A binder for this site on an L,D-TPase catalytic domain-containing protein has a mixed surface to complement. A glycine-rich loop offers backbone polar groups that need hydrogen-bond partners once they are shielded from water, while aromatic rings, threonines and a lysine lie close by. The binder here is a nanobody (VHH), altered in successive mutants that are each compared with the running best. All structures are predicted, and every effect on binding is a judgement computed from the modelled interface, not a measurement.

The target sequence is MPQRRIVIHPSRRLLELYEGNQRIRHYPIAVGKSLTPTPPGSYSIATKTMYPGGVFGSRWMGLSIPHYGIHGTNNPSSIGQAVSKGCIRMHNHHVEELFLLVEIGISVTIL

The starting nanobody is EVQLVESGGGVVQPGGSLRLSCVASRILTSLDIMAWYRQTPGNQRDWLATILPGDRTDYADSVKGRFTVSRDNAKNTVYLQMNSLRPEDTALYYCRDINRNYWGQGTLVTVSS

Co-folded model of the target and the binder:
Amino acid sequence: MPQRRIVIHPSRRLLELYEGNQRIRHYPIAVGKSLTPTPPGSYSIATKTMYPGGVFGSRWMGLSIPHYGIHGTNNPSSIGQAVSKGCIRMHNHHVEELFLLVEIGISVTIL
Amino acid sequence: EVQLVESGGGVVQPGGSLRLSCVASRILTSLDIMAWYRQTPGNQRDWLATILPGDRTDYADSVKGRFTVSRDNAKNTVYLQMNSLRPEDTALYYCRDINRNYWGQGTLVTVSS
């Protein structure tokens, strides 16, 4: 059965959610600055945390690479920009939807 | 698995200070994300402060300027320095490992006027 997987395009500030070959969702994101880029590679969702607070907004989803994650924000004006120290930021309502759609272990590719 | 043990709570007068400690059962590094919350009866836990990679800090508006989060990784410990305490700061205080979503058991702070 096709599993869900996330594809992140840092240069496009875009996160896509696939089921099999079909894109079922896409979201604008903030990404890492040029000096602290979001590291390209193949990862998975390793942890899921509701209501982490502060700069992480409403959700945290940790990647299998330590110290990197996909999370919400308390600064929505940053979405669409390369401003983080490498984490992927989303609007809170977007990350809340994504959090419900993915499970620990799903693939995350950062291009 | 991580065990987190808070201590340092107690009874203090308004305007007083307390320092809370949170000792982790694993080695903490400067890359770990640790946070403090508090809870009053009948309410959800409120986020207070986070210590981020590189020891950057983030605070809720209600405690900014009065509370300081820090850590000593040689001791596997995160601290919350609480100054200018008010009766509304009375709560059970928890630390949390954000990366792994583990909570401590809490330590009680009572600010009695």
């Amino acid at each position: 059965m096709p599993q869900r997987r996330i594809v992140i395009h840092p240069s496009r500030r875009l996160l896509e959610l696939y089921e099999g070959n079909q894109r079922i969702r896409h979201y604008p994101i903030a990404v890492g600055k040029s000096l602290t880029p979001t590291p390209p590679g193949s990862y998975s969702i390793a942890t899921k945390t509701m209501y982490p607070g502060g700069v992480f907004g409403s959700r945290w989803m940790g990647l299998s690479i330590p110290h990197y994650g996909i999370h919400g924000t308390n600064n929505p004006s940053s979405i669409g920009q390369a401003v983080s120290k490498g984490c992927i930021r989303m609007h809170n309502h977007h990350v809340e939807e994504l959090f419900l759609l993915v499970e620990i272990g799903i693939s995350v590719t950062i291009l | 698995e991580v065990q987190l043990v808070e201590s340092g709570g107690g009874v203090v007068q308004p305007g007083g200070s307390l320092r809370l400690s949170c000792v982790a059962s694993r080695i903490l590094t400067s890359l770990d994300i640790m946070a403090w919350y508090r809870q009053t009866p009948g309410n959800q836990r409120d986020w207070l402060a986070t210590i981020l990679p590189g020891d950057r800090t983030d605070y809720a508006d209600s405690v900014k300027g009065r509370f300081t989060v820090s850590r000593d990784n040689a001791k596997n410990t995160v601290y919350l320095q609480m100054n200018s305490l008010r009766p509304e700061d009375t709560a059970l205080y928890y630390c949390r490992d954000i990366n792994r979503n583990y909570w401590g058991q809490g330590t009680l702070v009572t600010v009695s006027s």

Residues are numbered sequentially along each chain, not by an antibody scheme, and substitutions always refer to the binder. At the outset, binder CDR1 meets target F56, W60 and H67, while CDR2 reaches target V55 and F56 and lies near K85. CDR3 runs along the target from T47 to P52, and binder framework residues Y37 and W47 meet the target loop from P52 to G54.

D58I, in CDR2, is predicted to be deleterious. Binder D58 hydrogen-bonds to the backbone of target V55, which an isoleucine side chain cannot do. The mutant cannot be placed reliably on the target, suggesting that this bond helps to locate the binder.

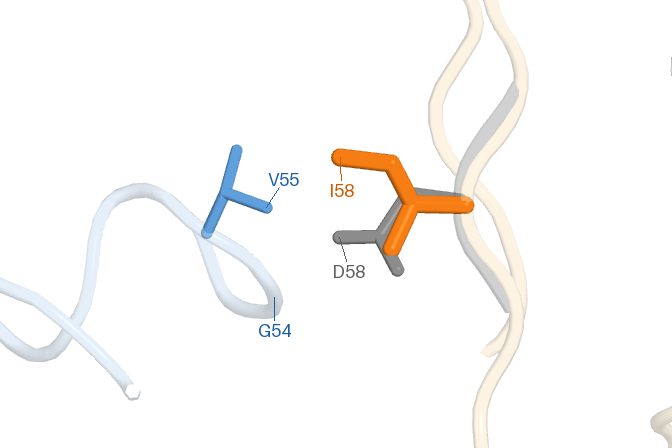
D58I laid onto the earlier pose beside target G54 and V55, with the old side chain in gray, the new one in orange and target residues in blue. These views use one predicted model apiece and draw its polar contacts as dashes; the discussion ignores those that don't recur across predictions.

R96D, in CDR3, also lowers predicted affinity. Binder R96 hydrogen-bonds to the backbone of target M50 and Y51. Aspartate is much shorter and cannot donate to backbone carbonyls, which may be why no dependable binding mode emerges.

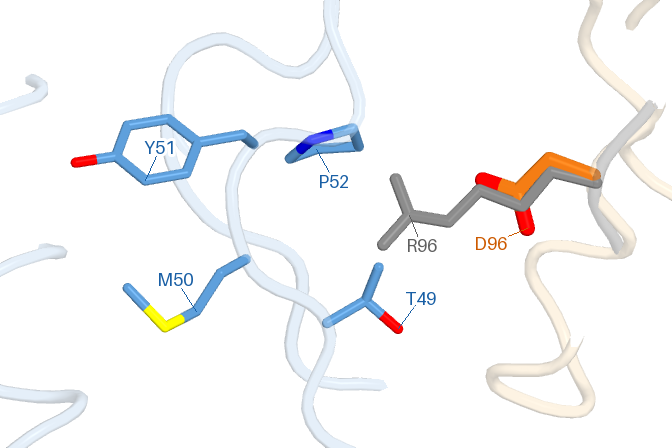
R96D laid onto the earlier pose, with target T49, M50, Y51 and P52.

I33L, in CDR1, is predicted to be strongly beneficial and becomes the running best. Both isomers rest against target F56 and W60, so the change shows mainly in their surroundings. Binder D32 gains a hydrogen bond to target H67, binder P53 comes against H67 as L31 ceases to lie on it, and binder I98 reaches target F56. Moving the branch one carbon away from the backbone plausibly lets the loops settle better around the aromatic rings.

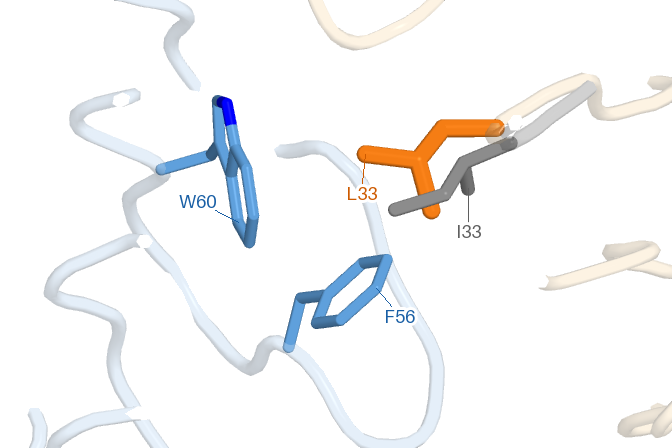
I33L with target F56 and W60.

For R100E, in CDR3, predicted affinity is essentially unchanged. The arginine has no persistent partner and the glutamate only grazes target T47. This position appears too peripheral for a charge reversal to matter, and the arginine stays.

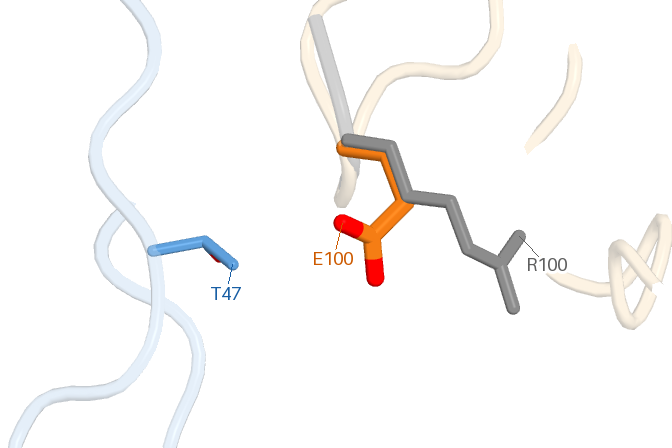
R100E with target T47.

Together, L33A, L52K and D58E give much lower predicted affinity. Binder L33 leaves target F56 and W60 when cut to alanine, and the binder adopts a different pose. There, binder K52 forms a salt bridge with target E96, replacing the leucine's contact with F56, and binder E58 trades target V55 for a hydrogen bond to Y51 and a salt bridge with R59. The new ion pairs apparently do not compensate for the lost arrangement, though no one substitution can be blamed.

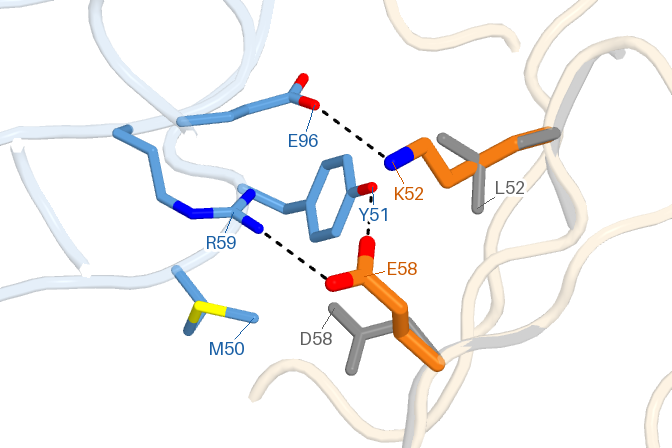
D58E and L52K with target M50, Y51, R59 and E96, the old binder laid onto the new pose.

N99P, in CDR3, is predicted to be neutral and is not kept. Binder N99 hydrogen-bonds to target T47 through its backbone and to T47 and W60 through its side chain, whereas proline merely brushes T47, T49 and W60. Elsewhere, binder L52 gains target V55 and binder I98 loses target F56. The contacts do not make clear why losing the hydrogen bonds costs so little.

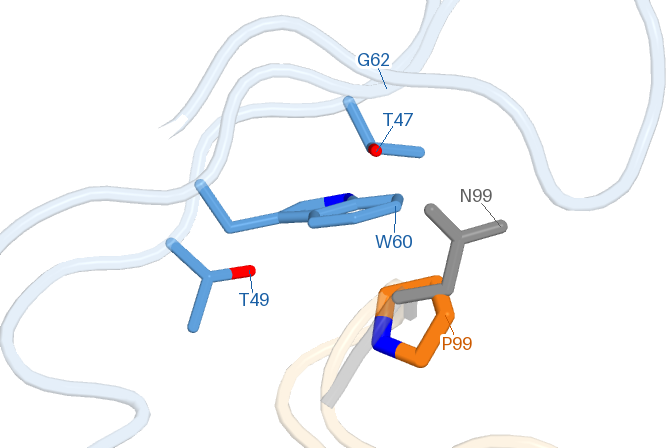
N99P with target T47, T49, W60 and G62.

With D32Y, in CDR1, predicted affinity is higher, and the substitution is carried forward. The aspartate touches and hydrogen-bonds to target H67. Tyrosine gives up that bond but lies against both P66 and H67, while binder I98 loses its contact with target F56. A broad ring probably suits these two cyclic side chains better than a small carboxylate that is costly to desolvate.

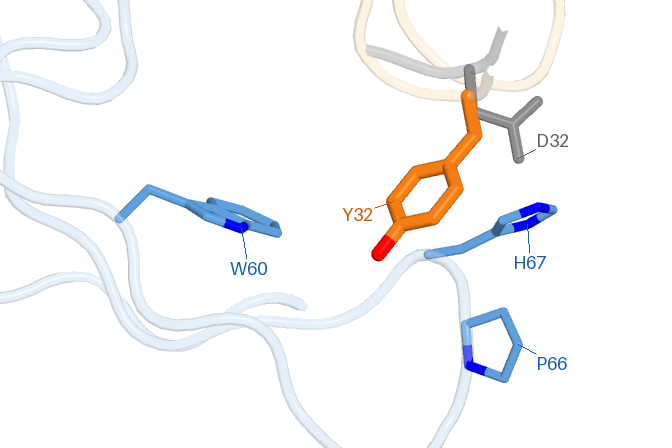
D32Y with target W60, P66 and H67.

The combination of L33Y, D58M and N99Y is predicted to be severely deleterious, and its placement on the target is uncertain. It enlarges the residue against target F56 and W60, removes the carboxylate that bonds to target V55, and replaces the amide that bonds to target T47 and W60. Crowding and lost hydrogen bonds are both plausible causes, but the three effects cannot be separated.

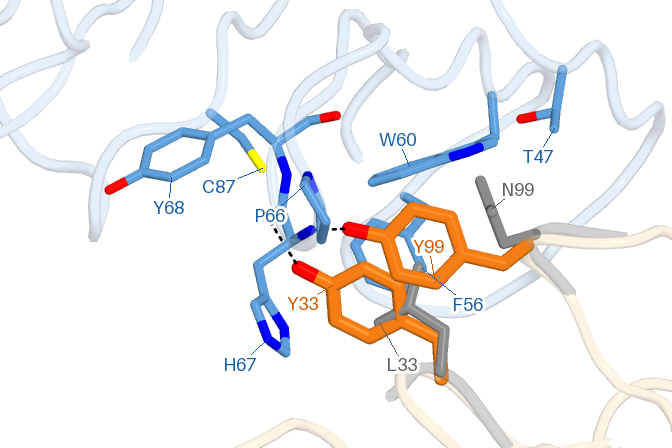
N99Y and L33Y with target residues including T47, F56, W60 and H67.

N101D, in CDR3, makes no appreciable difference to predicted affinity and is not adopted here. The two side chains are nearly the same shape and both rest on target T49, a contact that seems indifferent to the added charge.

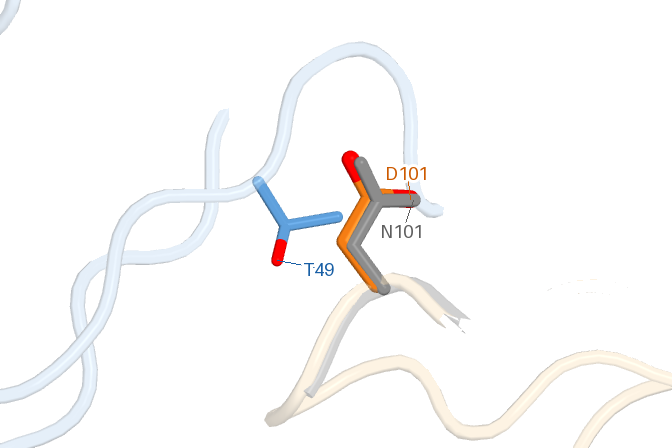
N101D with target T49.

Y32W, L52M and N101D are jointly predicted to be beneficial, and all three enter the running best. At binder position 32, the indole spans target W60 and H67, where tyrosine covered P66 and H67. Binder M52 touches target V55 as well as the F56 that leucine reached, and binder D101 remains on target T49. Binder R56 also no longer sets its charge close to that of target K85. Since N101D alone is neutral, the two hydrophobic substitutions are the likelier source of the gain, but their shares are unknown.

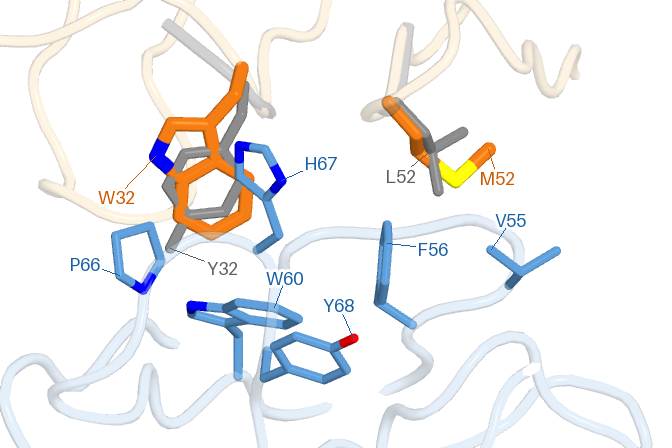
Y32W and L52M with target residues including V55, F56, W60 and H67.

Predicted affinity falls sharply with P53N, R56L and R96S. In CDR2, the asparagine keeps only a trace of the proline's contact with target H67, while the leucine lies along target K85 as the arginine did. Binder S96 has no lasting partner, so the bonds to the backbone of target M50 and Y51 disappear, although binder Y37 and N99 gain packing against target P52 and W60, respectively. The loss at position 96 echoes R96D, but P53N may contribute too.

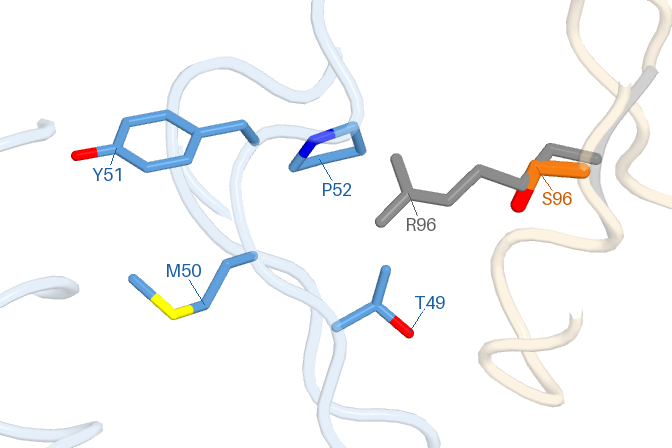
R96S with target T49, M50, Y51 and P52.

R56L by itself is predicted to be neutral, and the running best stands. Either side chain can lie against target K85, and removing the positive charge brings no evident advantage. This points to the other two substitutions as the cause of the preceding loss.

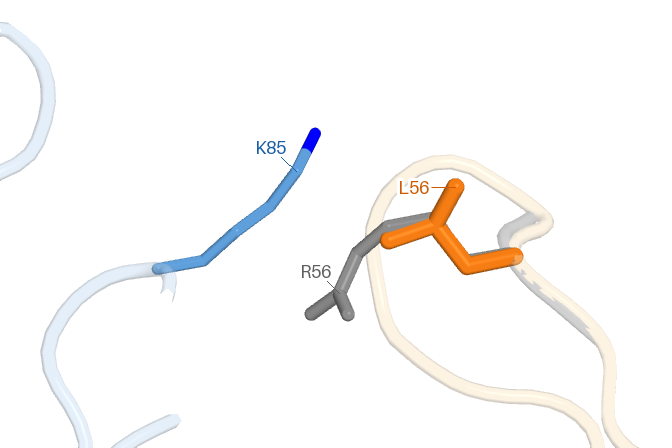
R56L with target K85.

W32H lowers predicted affinity. Histidine touches target H67 and forms a hydrogen bond to it, but lacks the tryptophan's contact with target W60. Taken with D32Y, this suggests that a large aromatic surface is worth more at this position than a hydrogen bond to H67.

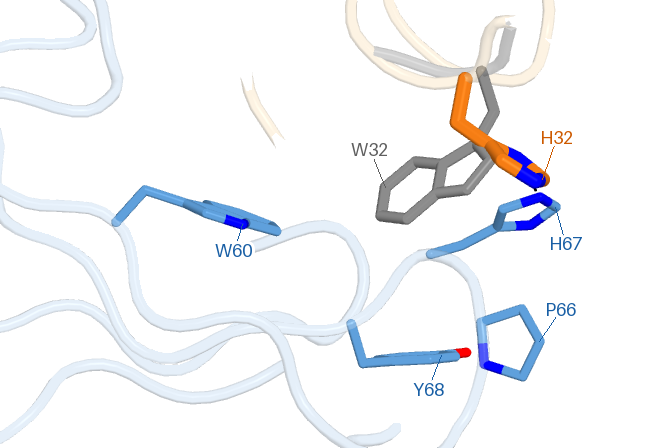
W32H with target W60, P66, H67 and Y68.

R56E leaves predicted affinity about where it was and is not retained. The glutamate turns a simple contact with target K85 into a salt bridge. Such a pair may gain little if it lies exposed, where water already solvates both charges well.

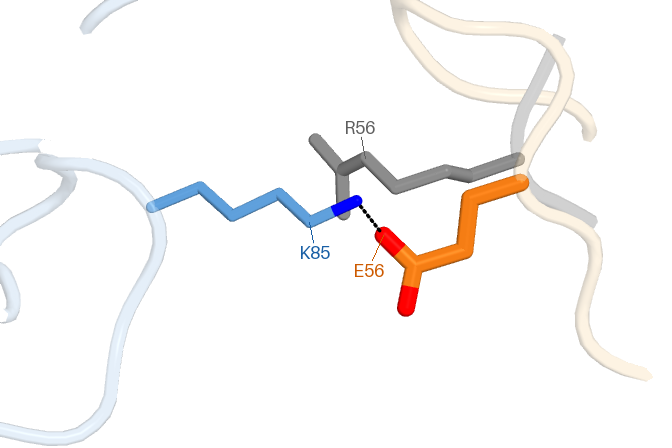
R56E with target K85.

N99S is predicted to be deleterious. Serine keeps the backbone hydrogen bond to target T47 but loses the asparagine's side-chain bonds to T47 and W60 and its packing against T47. Binder R56 also brings its charge near target K85 again. The lost bonds are an incomplete explanation, because proline loses them too and is tolerated in an earlier background. Proline's rigidity might offer a compensation that serine lacks.

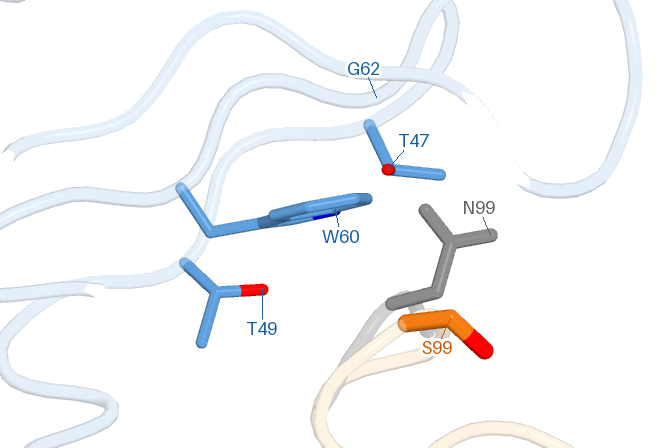
N99S with target T47, T49, W60 and G62.

For R56S the predicted effect is negligible, so arginine remains. Serine hydrogen-bonds to target K85 instead of lying against it. Positive, negative, hydrophobic and small polar residues thus all fare alike here, implying that this contact contributes little.

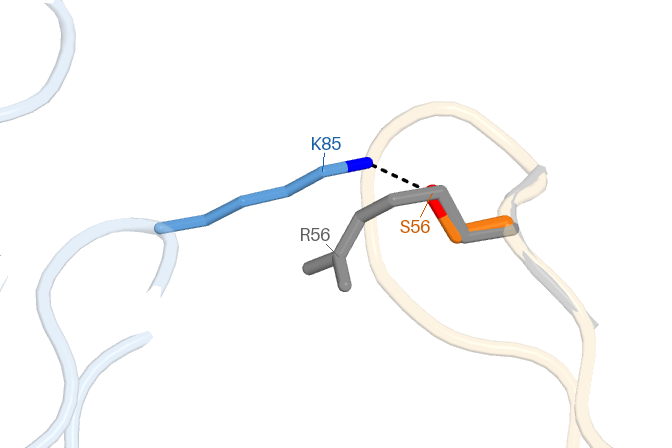
R56S with target K85.

With R96K, predicted affinity is lower. Lysine preserves the charge, yet it only skims target T49 and makes neither of the arginine's bonds to the backbone of M50 and Y51. The position seems to need the reach and multiple hydrogen-bond donors of a guanidinium group, beyond positive charge alone.

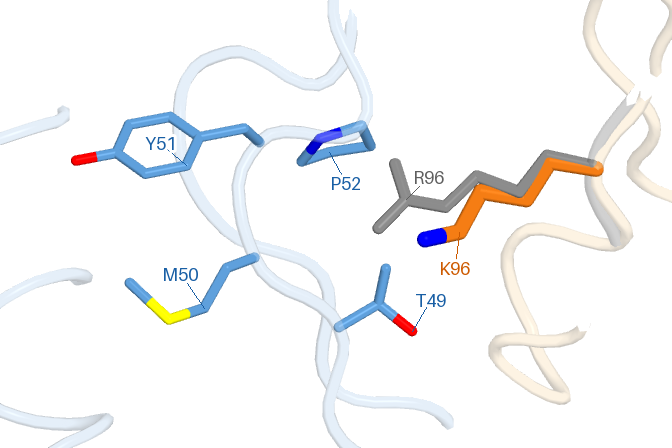
R96K with target T49, M50, Y51 and P52.

P53E, R96T and I98V together are predicted to be strongly deleterious. Binder E53 keeps the proline's contact with target H67 and adds a hydrogen bond, but binder T96 has no stable partner in place of M50 and Y51. Binder V98 retains the backbone bond to target T49 and the contact with P52, while losing the isoleucine's contact with W60. Elsewhere, binder Y37 gains a bond to the backbone of target Y51, and binder R56 moves near the like charge of target K85. Losing R96 is a likely contributor, given the single substitutions there, though it is not isolated in this mutant.

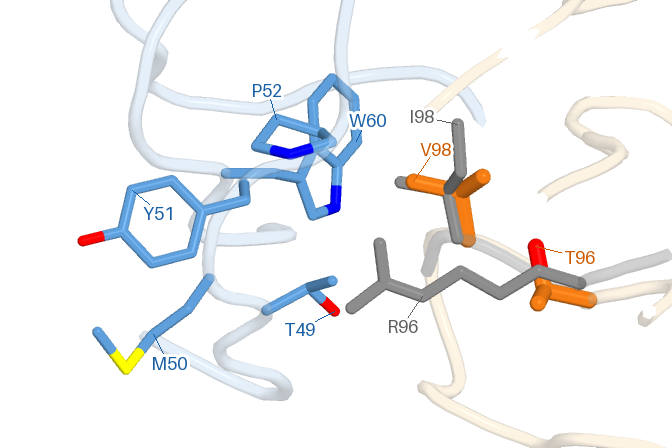
I98V and R96T with target T49, M50, Y51, P52 and W60.

The best design overall is the one produced by Y32W, L52M and N101D. It differs from the start by D32W, I33L, L52M and N101D, and has a confidently modelled interface and much higher predicted affinity.

Its sequence is EVQLVESGGGVVQPGGSLRLSCVASRILTSLWLMAWYRQTPGNQRDWLATIMPGDRTDYADSVKGRFTVSRDNAKNTVYLQMNSLRPEDTALYYCRDINRDYWGQGTLVTVSS

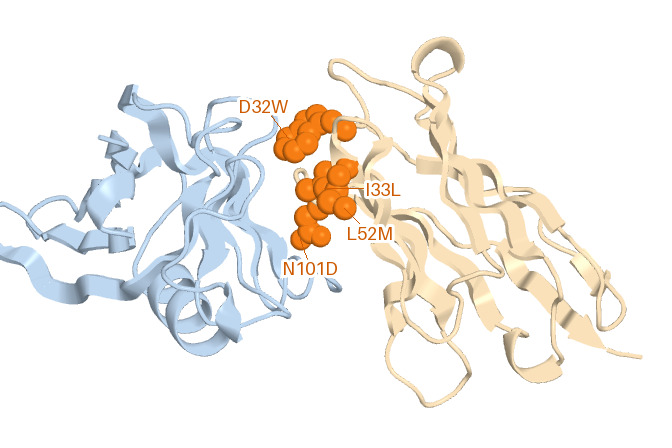
The whole final complex, with the target in pale blue, the binder in pale orange and the side chains that differ from the start as orange spheres.

For this target, the predictions favor hydrophobic cover of the aromatic residues combined with hydrogen bonds to the loop backbone. The cover comes from a large aromatic at binder position 32, against target W60 and H67, and from leucine at 33, against F56 and W60. Binder M52, P53 and I98 extend it, although their individual contributions are unresolved. The backbone bonds come from arginine at binder position 96, to target M50 and Y51, and aspartate at 58, to target V55. Asparagine at 99 is preferred to serine, with proline tolerated where tested. Framework Y37 and W47 also meet the loop but are untested, while binder positions 56, 100 and 101 accept changes of charge with little predicted effect. The models argue against replacing R96 even with lysine, making position 58 hydrophobic, putting a smaller polar residue at 32, or counting on new salt bridges to make up for lost packing.